# Mutating a helical minibinder against a HIT domain protein

The target is a HIT domain-containing protein from Alteromonadaceae, and the binder is a 63-residue helical minibinder.

Target sequence: MSSPDHGFVLHPCLEADSVFVCRLALCQVRLSLDANYPWLLLIPELSNLKELHHMSHKQQQLLTKESQILATAIENCFEPDKLNIASLGNVVPQLHVHHIARYTSDLAWPAPVWGHSPAGVYNEEVLEKRIEHINQHILETRKGL

Starting binder: VKKYDLDQPIFMIEQVGEAAKIVIRLLKRAEAAGGPSPELRRKILRYIRMAMRILKEVDESLQ

Co-folded model of the target and the binder:
């Protein structure tokens, strides 16, 4: 009863547009189904959470640590030129923090990915391999931190 | 930390638990639908394979 996760429900759009990768202490990690970019979502499993600053100080510290784990794993897994890390909640108000590997050669560079092109579609074999690959890097990165 | 730091194997087994929860939910969905569609079957197998990989890694790490 005291667990805040008792009432957490993943927003339907996040469930429809991404696939589960792993769960950390506070957040779940999901891979966006837009194949154009290696695009991960970090989602704190707290009920009714819309804004980062509504989290307790301790929860914000956990989020930052888990973002560090995810960002480091993305660097090692995808070797991007840059990471884009952002929260945009106008359509999906449930707090989710994007972590997007960007390349100077990618489709939207140098623009943000939002609104640039229709989502790419994963080949199933490629999707499965990417999920396994990033999952493995996250678990290893967490080990070292 | 002690010479036997088991934090990582415990964490990895917890990931197997998360994968199992997903598989259970998907199997229940398939049961309600009269069997898994090819897409649902692929999703179920994805998480079974993830769990198997993690279990193998934990097994090797405890050798």
């Amino acid at each position: 009863m005291s667990s805040p996760d008792h009432g957490f429900v993943l927003h339907p759009c996040l469930e429809a547009d991404s696939v589960f990768v792993c769960r950390l202490a506070l957040c779940q990690v999901r891979l966006s189904l837009d194949a154009n970019y290696p695009w991960l979502l970090l989602i704190p499993e707290l009920s009714n959470l819309k804004e980062l600053h509504h989290m307790s100080h301790k929860q914000q510290q956990l989020l930052t640590k888990e973002s560090q784990i995810l960002a480091t794993a993305i660097e090692n897994c995808f070797e991007p030129d840059k990471l884009n890390i952002a929260s945009l909640g106008n359509v999906v108000p449930q707090l989710h923090v994007h972590h997007i590997a960007r390349y100077t050669s990618d489709l939207a560079w140098p623009a943000p990915v939002w609104g640039h092109s229709p989502a790419g579609v994963y080949n199933e074999e490629v999707l499965e391999k990417r999920i396994e690959h990033i999952n493995q890097h996250i678990l290893e990165t967490r080990k070292g931190l | 930390v002690k010479k036997y730091d088991l934090d990582q194997p415990i964490f990895m087994i917890e990931q197997v638990g998360e994968a199992a929860k997903i598989v259970i939910r998907l199997l229940k969905r398939a049961e309600a639908a009269g069997g898994p569609s090819p897409e649902l079957r692929r999703k179920i197998l994805r998480y079974i394979r993830m769990a198997m990989r993690i279990l193998k890694e934990v097994d090797e790490s405890l050798q």

The site spans a strand region around target F20 and a helical surface running from acidic E124, E128 and E132 to hydrophobic L139 and basic R142. All structures and binding outcomes here are predictions, with no affinity measurements behind them. Each round mutates the template, the best design so far, and is compared with it.

## Round 1: F11N and R25K

In binder helix 1, F11 packs against target L24, L139 and R142, and R25 forms a salt bridge with target E15. Predicted binding is sharply reduced. The variant has no reliable docked structure. Small, polar asparagine probably cannot replace the ring's packing, although R25K may also contribute.

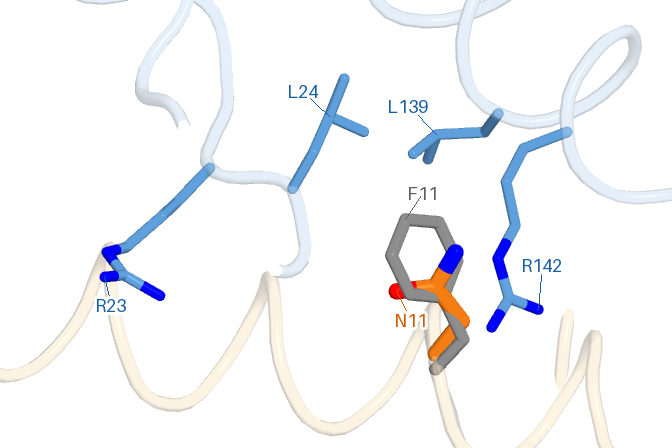
F11N overlaid on the template's pose near target L24, L139 and R142, with the old side chain gray, the new orange and target residues blue. Each close-up shows one of several predicted models, with close polar atoms joined by dashes; some don't hold up in repeat predictions, and the text doesn't count them.

## Round 2: F11H and R46K

F11 becomes histidine, while lysine replaces helix 2's R46, which pairs with target E124 and rests against I131. Again, predicted binding is greatly reduced, and the binder cannot be placed with confidence. Histidine is more polar than phenylalanine and lysine shorter than arginine; either difference could matter.

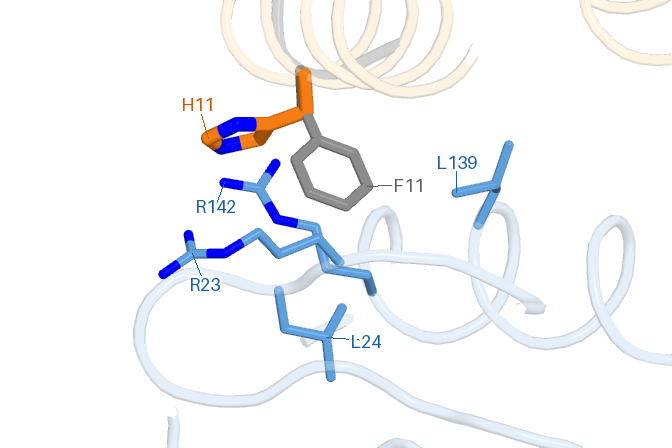
F11H overlaid on the template's pose near target L24, L139 and R142.

## Round 3: D59Y

D59, late in helix 2, has no stable target contact. Predicted binding is improved, and this variant becomes the template. Y59 makes no lasting contact either, suggesting an indirect effect. Binder M12 now meets target L139, M50 meets F20 and R29 pairs with E15, while R46 leaves target I131 and R53 loses its hydrogen bond to N135.

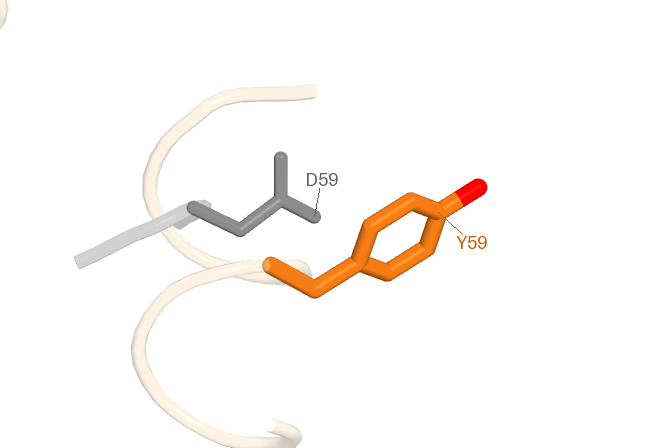
D59Y, with no target residue close enough to draw.

## Round 4: D7Q and R49H

Both original residues form salt bridges: D7 in helix 1 with target R142, and R49 in helix 2 with target E128. With these mutations, predicted binding is strongly reduced. Q7 finds no stable partner, and H49 only grazes target E132. Losing complementary charges probably explains the drop, though their shares cannot be separated.

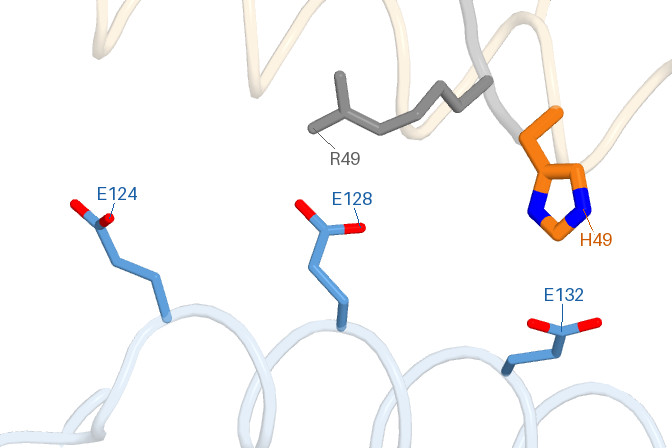
R49H near target E124, E128 and E132.

## Round 5: I22V

I22 in helix 1 packs against target F20. Removing one methylene group leaves predicted binding greatly reduced. V22 still touches F20, so the contact pattern does not explain the loss; the smaller side chain may fill the space less snugly.

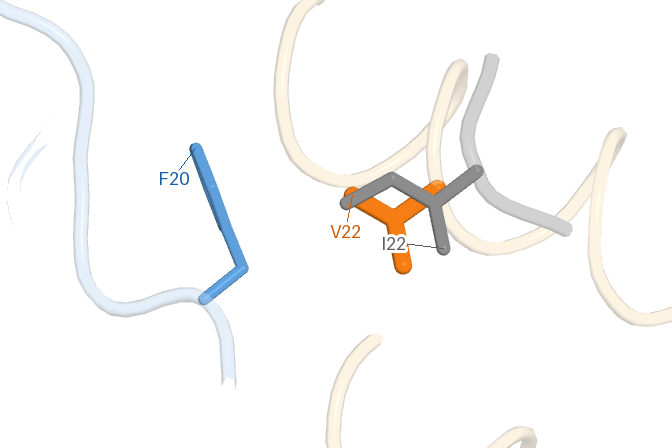
I22V beside target F20.

## Round 6: D7E and Y47H

D7 pairs with target R142, while Y47 in helix 2 packs on target F20 and hydrogen-bonds to its backbone. Predicted binding is severely reduced, and no dependable binding mode emerges. Glutamate preserves the charge, so histidine's shorter reach is a plausible cause, but neither mutation is tested alone.

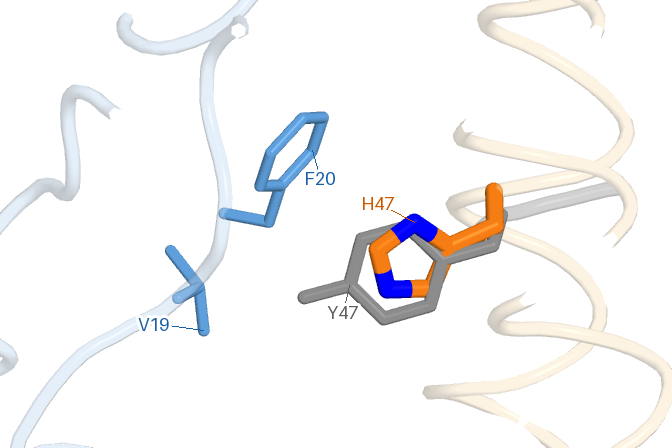
Y47H near target V19 and F20.

## Round 7: R46K

In the current template, R46 lies against target V19 and E128 and forms a salt bridge with E124. This mutation alone leaves predicted binding sharply reduced, with no credible docking. Positive charge appears insufficient: arginine's length and broad guanidinium group probably matter. R46K could therefore account for round 2 by itself.

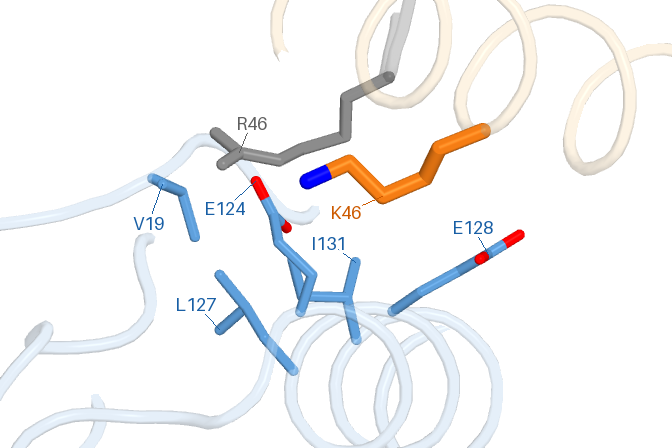
R46K among target V19, E124, L127, E128 and I131.

## Round 8: V1W

V1, at the binder's N-terminus, makes no sustained contact with the target. Predicted binding is reduced. W1 gains no partner, and binder E18 loses a salt bridge to target R23. The contacts offer no direct explanation.

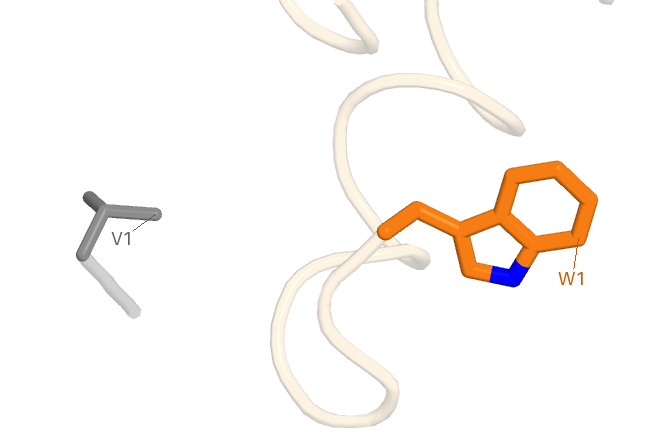
V1W, with the template overlaid on the new pose and no target residue nearby.

## Round 9: R46Y

Tyrosine replaces the arginine that contacts target V19, E124 and E128. The result is strongly reduced predicted binding. Y46 packs on target E128, I131 and E132 and hydrogen-bonds to the E132 backbone, but the salt bridge is gone. Binder Y47 and M50 lose their packing on target F20, and binder E39 approaches like-charged target E124. As with lysine, arginine's combination of shape and charge seems hard to replace.

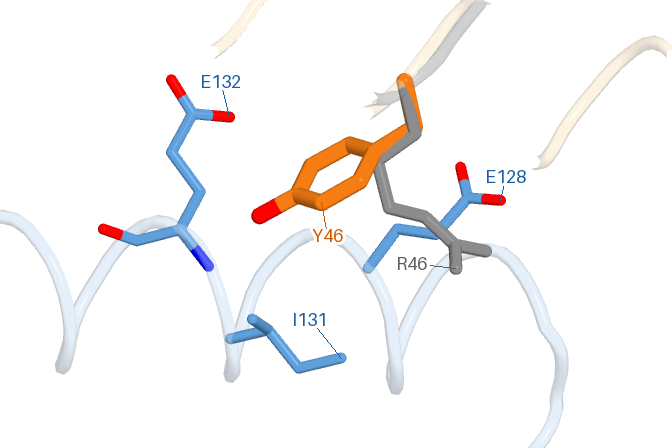
R46Y near target E128, I131 and E132, with the template overlaid on the new pose.

## Round 10: V1A and F11M

V1 has no regular partner, whereas F11 contacts target L24, L139 and R142. Predicted binding is reduced by a wide margin. A1 stays unengaged, and M11 keeps L139 and R142 but misses L24. Binder D7 and Q8 also lose their bonds to target R142. Flexible methionine may support this patch less well than a flat ring, though V1A cannot be excluded.

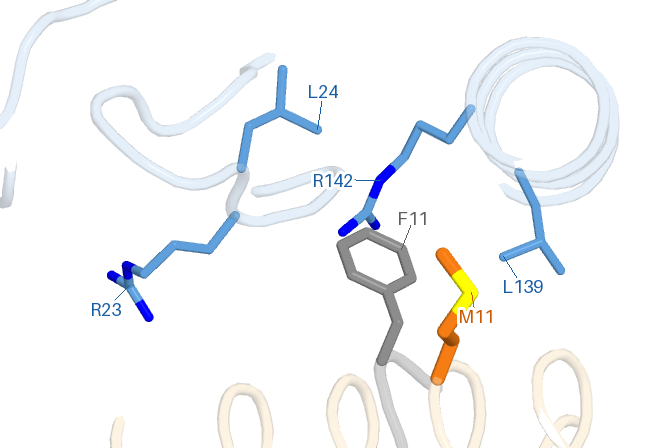
F11M near target L24, L139 and R142.

## Round 11: Q8E and E57K

Q8 in helix 1 hydrogen-bonds to target R142 and the L139 backbone and leans on K143; E57 in helix 2 has no steady partner. Predicted binding is improved, and both mutations enter the template. E8 packs on target L139 without those hydrogen bonds, and K57 forms a salt bridge with target E132. Each new charge plausibly suits its surroundings, basic for E8 and acidic for K57, but neither is isolated.

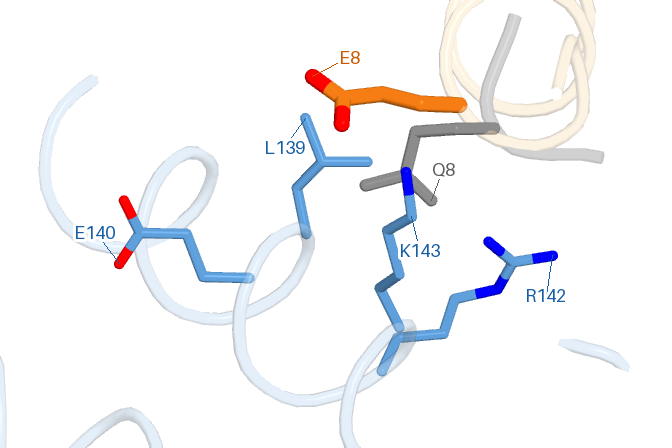
Q8E near target L139, E140, R142 and K143.

## Round 12: Q15H and R42H

Q15 in helix 1 touches target C22 and hydrogen-bonds to the R23 backbone, while R42 in helix 2 rests on target E124. The double mutant shows greatly reduced predicted binding. H15 bonds instead to target N135 and the V21 backbone, and H42 to target E124. Binder D7, F11 and M12 lose target R142, L24 and L139, respectively, suggesting that the new bonds come at the cost of helix 1's fit.

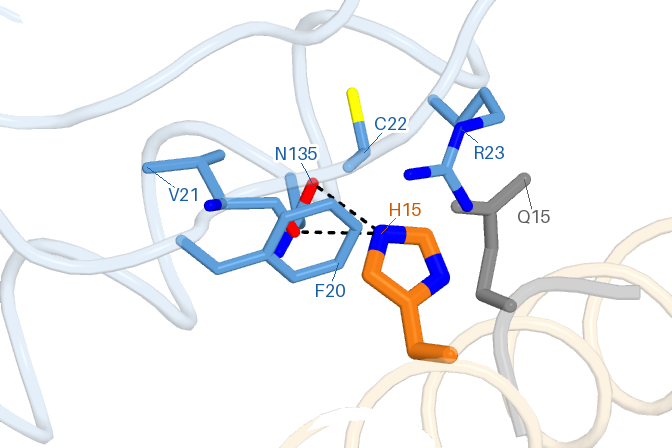
Q15H near target V21, C22, R23 and N135.

## Round 13: P9L and A19I

Neither P9 nor A19, both in helix 1, contacts the target consistently. Predicted binding is improved, and the pair is carried forward. I19 packs on target F20, while L9 remains unengaged. Binder Y4 gains target L139, and R42 leaves target E124. Isoleucine may cover F20 more fully, and removing proline may steady the helix; either or both could be responsible.

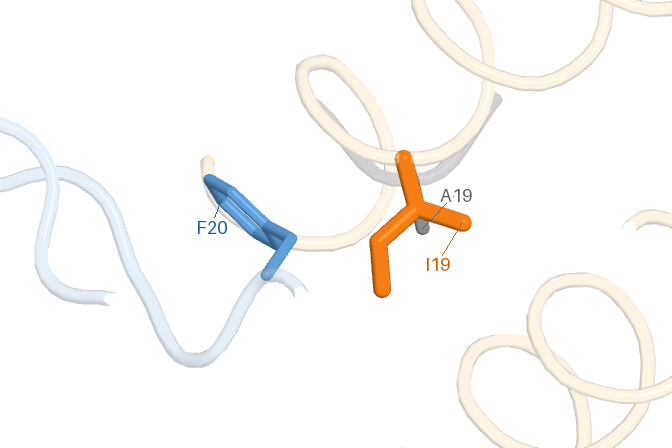
A19I beside target F20.

## Round 14: I19L and Y47Q

Both original residues pack on target F20, and Y47 also contacts target V19 and hydrogen-bonds to the F20 backbone. Here predicted binding is reduced. L19 retains its contact, but Q47 merely brushes F20, and binder R46 loses target V19. The missing tyrosine is the likelier cause, consistent with round 6, although I19L may contribute.

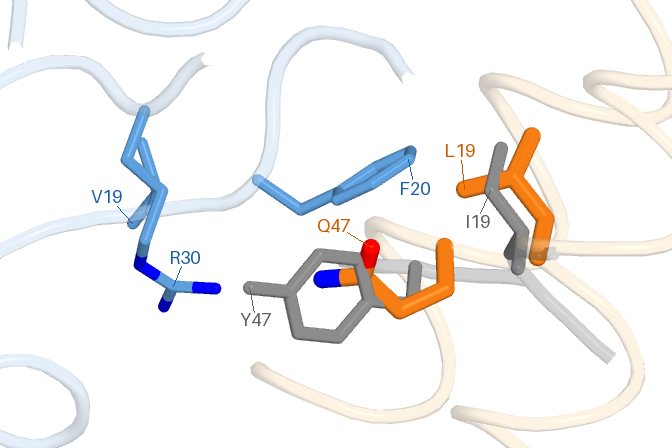
Y47Q and I19L near target V19, F20 and R30.

## Round 15: E31K and Y59E

E31 in helix 1 and Y59 in helix 2 both lack persistent target contacts. Predicted binding is reduced. The replacements also stay unengaged, yet binder Y4, D5 and D7 lose target L139, K143 and R142, respectively. An acid at position 59 may be unfavorable, as round 3 suggests, but the mechanism and E31K's share are unclear.

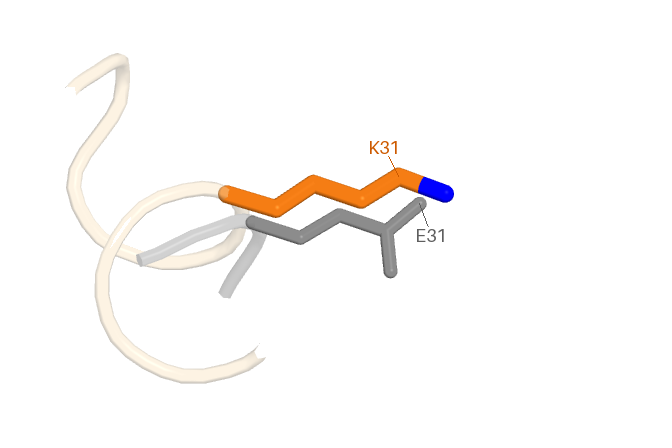
E31K, with no target residue close enough to draw.

## Round 16: E14S and K43R

E14 in helix 1 has no stable partner, and K43 in helix 2 only skims target E15. Predicted binding is essentially unchanged, so the template is retained. S14 remains unengaged. R43 hydrogen-bonds to the backbone of target E15, A16 and S18 but approaches positively charged target R30, which may cancel the benefit.

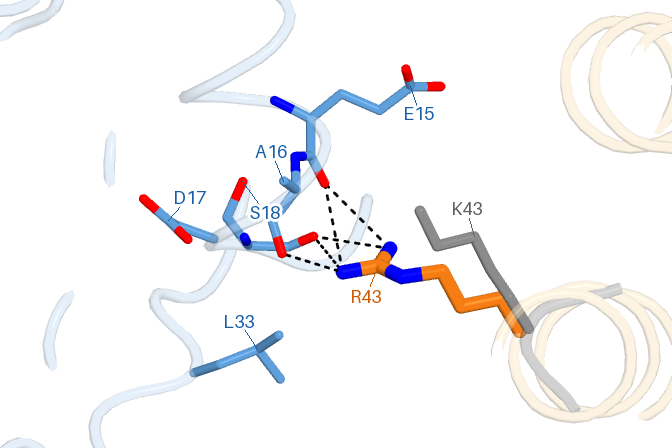
K43R near target E15, A16, D17 and S18.

## The resulting design

The best design comes from round 13 and carries Q8E, P9L, A19I, E57K and D59Y. Its modelled interface is confident, and predicted binding is greatly improved over the start.

Final binder: VKKYDLDELIFMIEQVGEIAKIVIRLLKRAEAAGGPSPELRRKILRYIRMAMRILKKVYESLQ

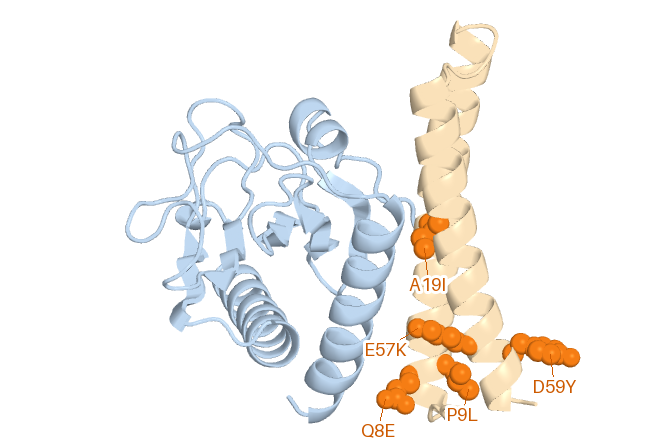
The final complex, with the target pale blue, the binder pale orange and side chains differing from the start as orange spheres.

## What this target favors

The predictions favor hydrophobic packing in two patches. Binder I19, I22 and Y47 surround target F20, with the tyrosine also bonding to its backbone. Binder F11 and M12 cover target L139, with F11 reaching L24. Between the patches, binder Q15 hydrogen-bonds to the target R23 backbone.

Complementary charges flank this packing. Binder R46, R49, R53 and K57 face target E124, E128 and E132, and binder R29 pairs with target E15. Acidic binder D5 and D7 meet target K143 and R142.

Single mutations give the firmest guidance: the predictions favor arginine over lysine or tyrosine at binder position 46, isoleucine over valine at 22, and, without direct contact, tyrosine over aspartate at 59 and valine over tryptophan at 1. Paired mutations argue more tentatively against replacing binder F11, Q15 or Y47, or neutralizing D7 and R49. Neither a conservative substitution nor an extra hydrogen bond guarantees that predicted binding holds up.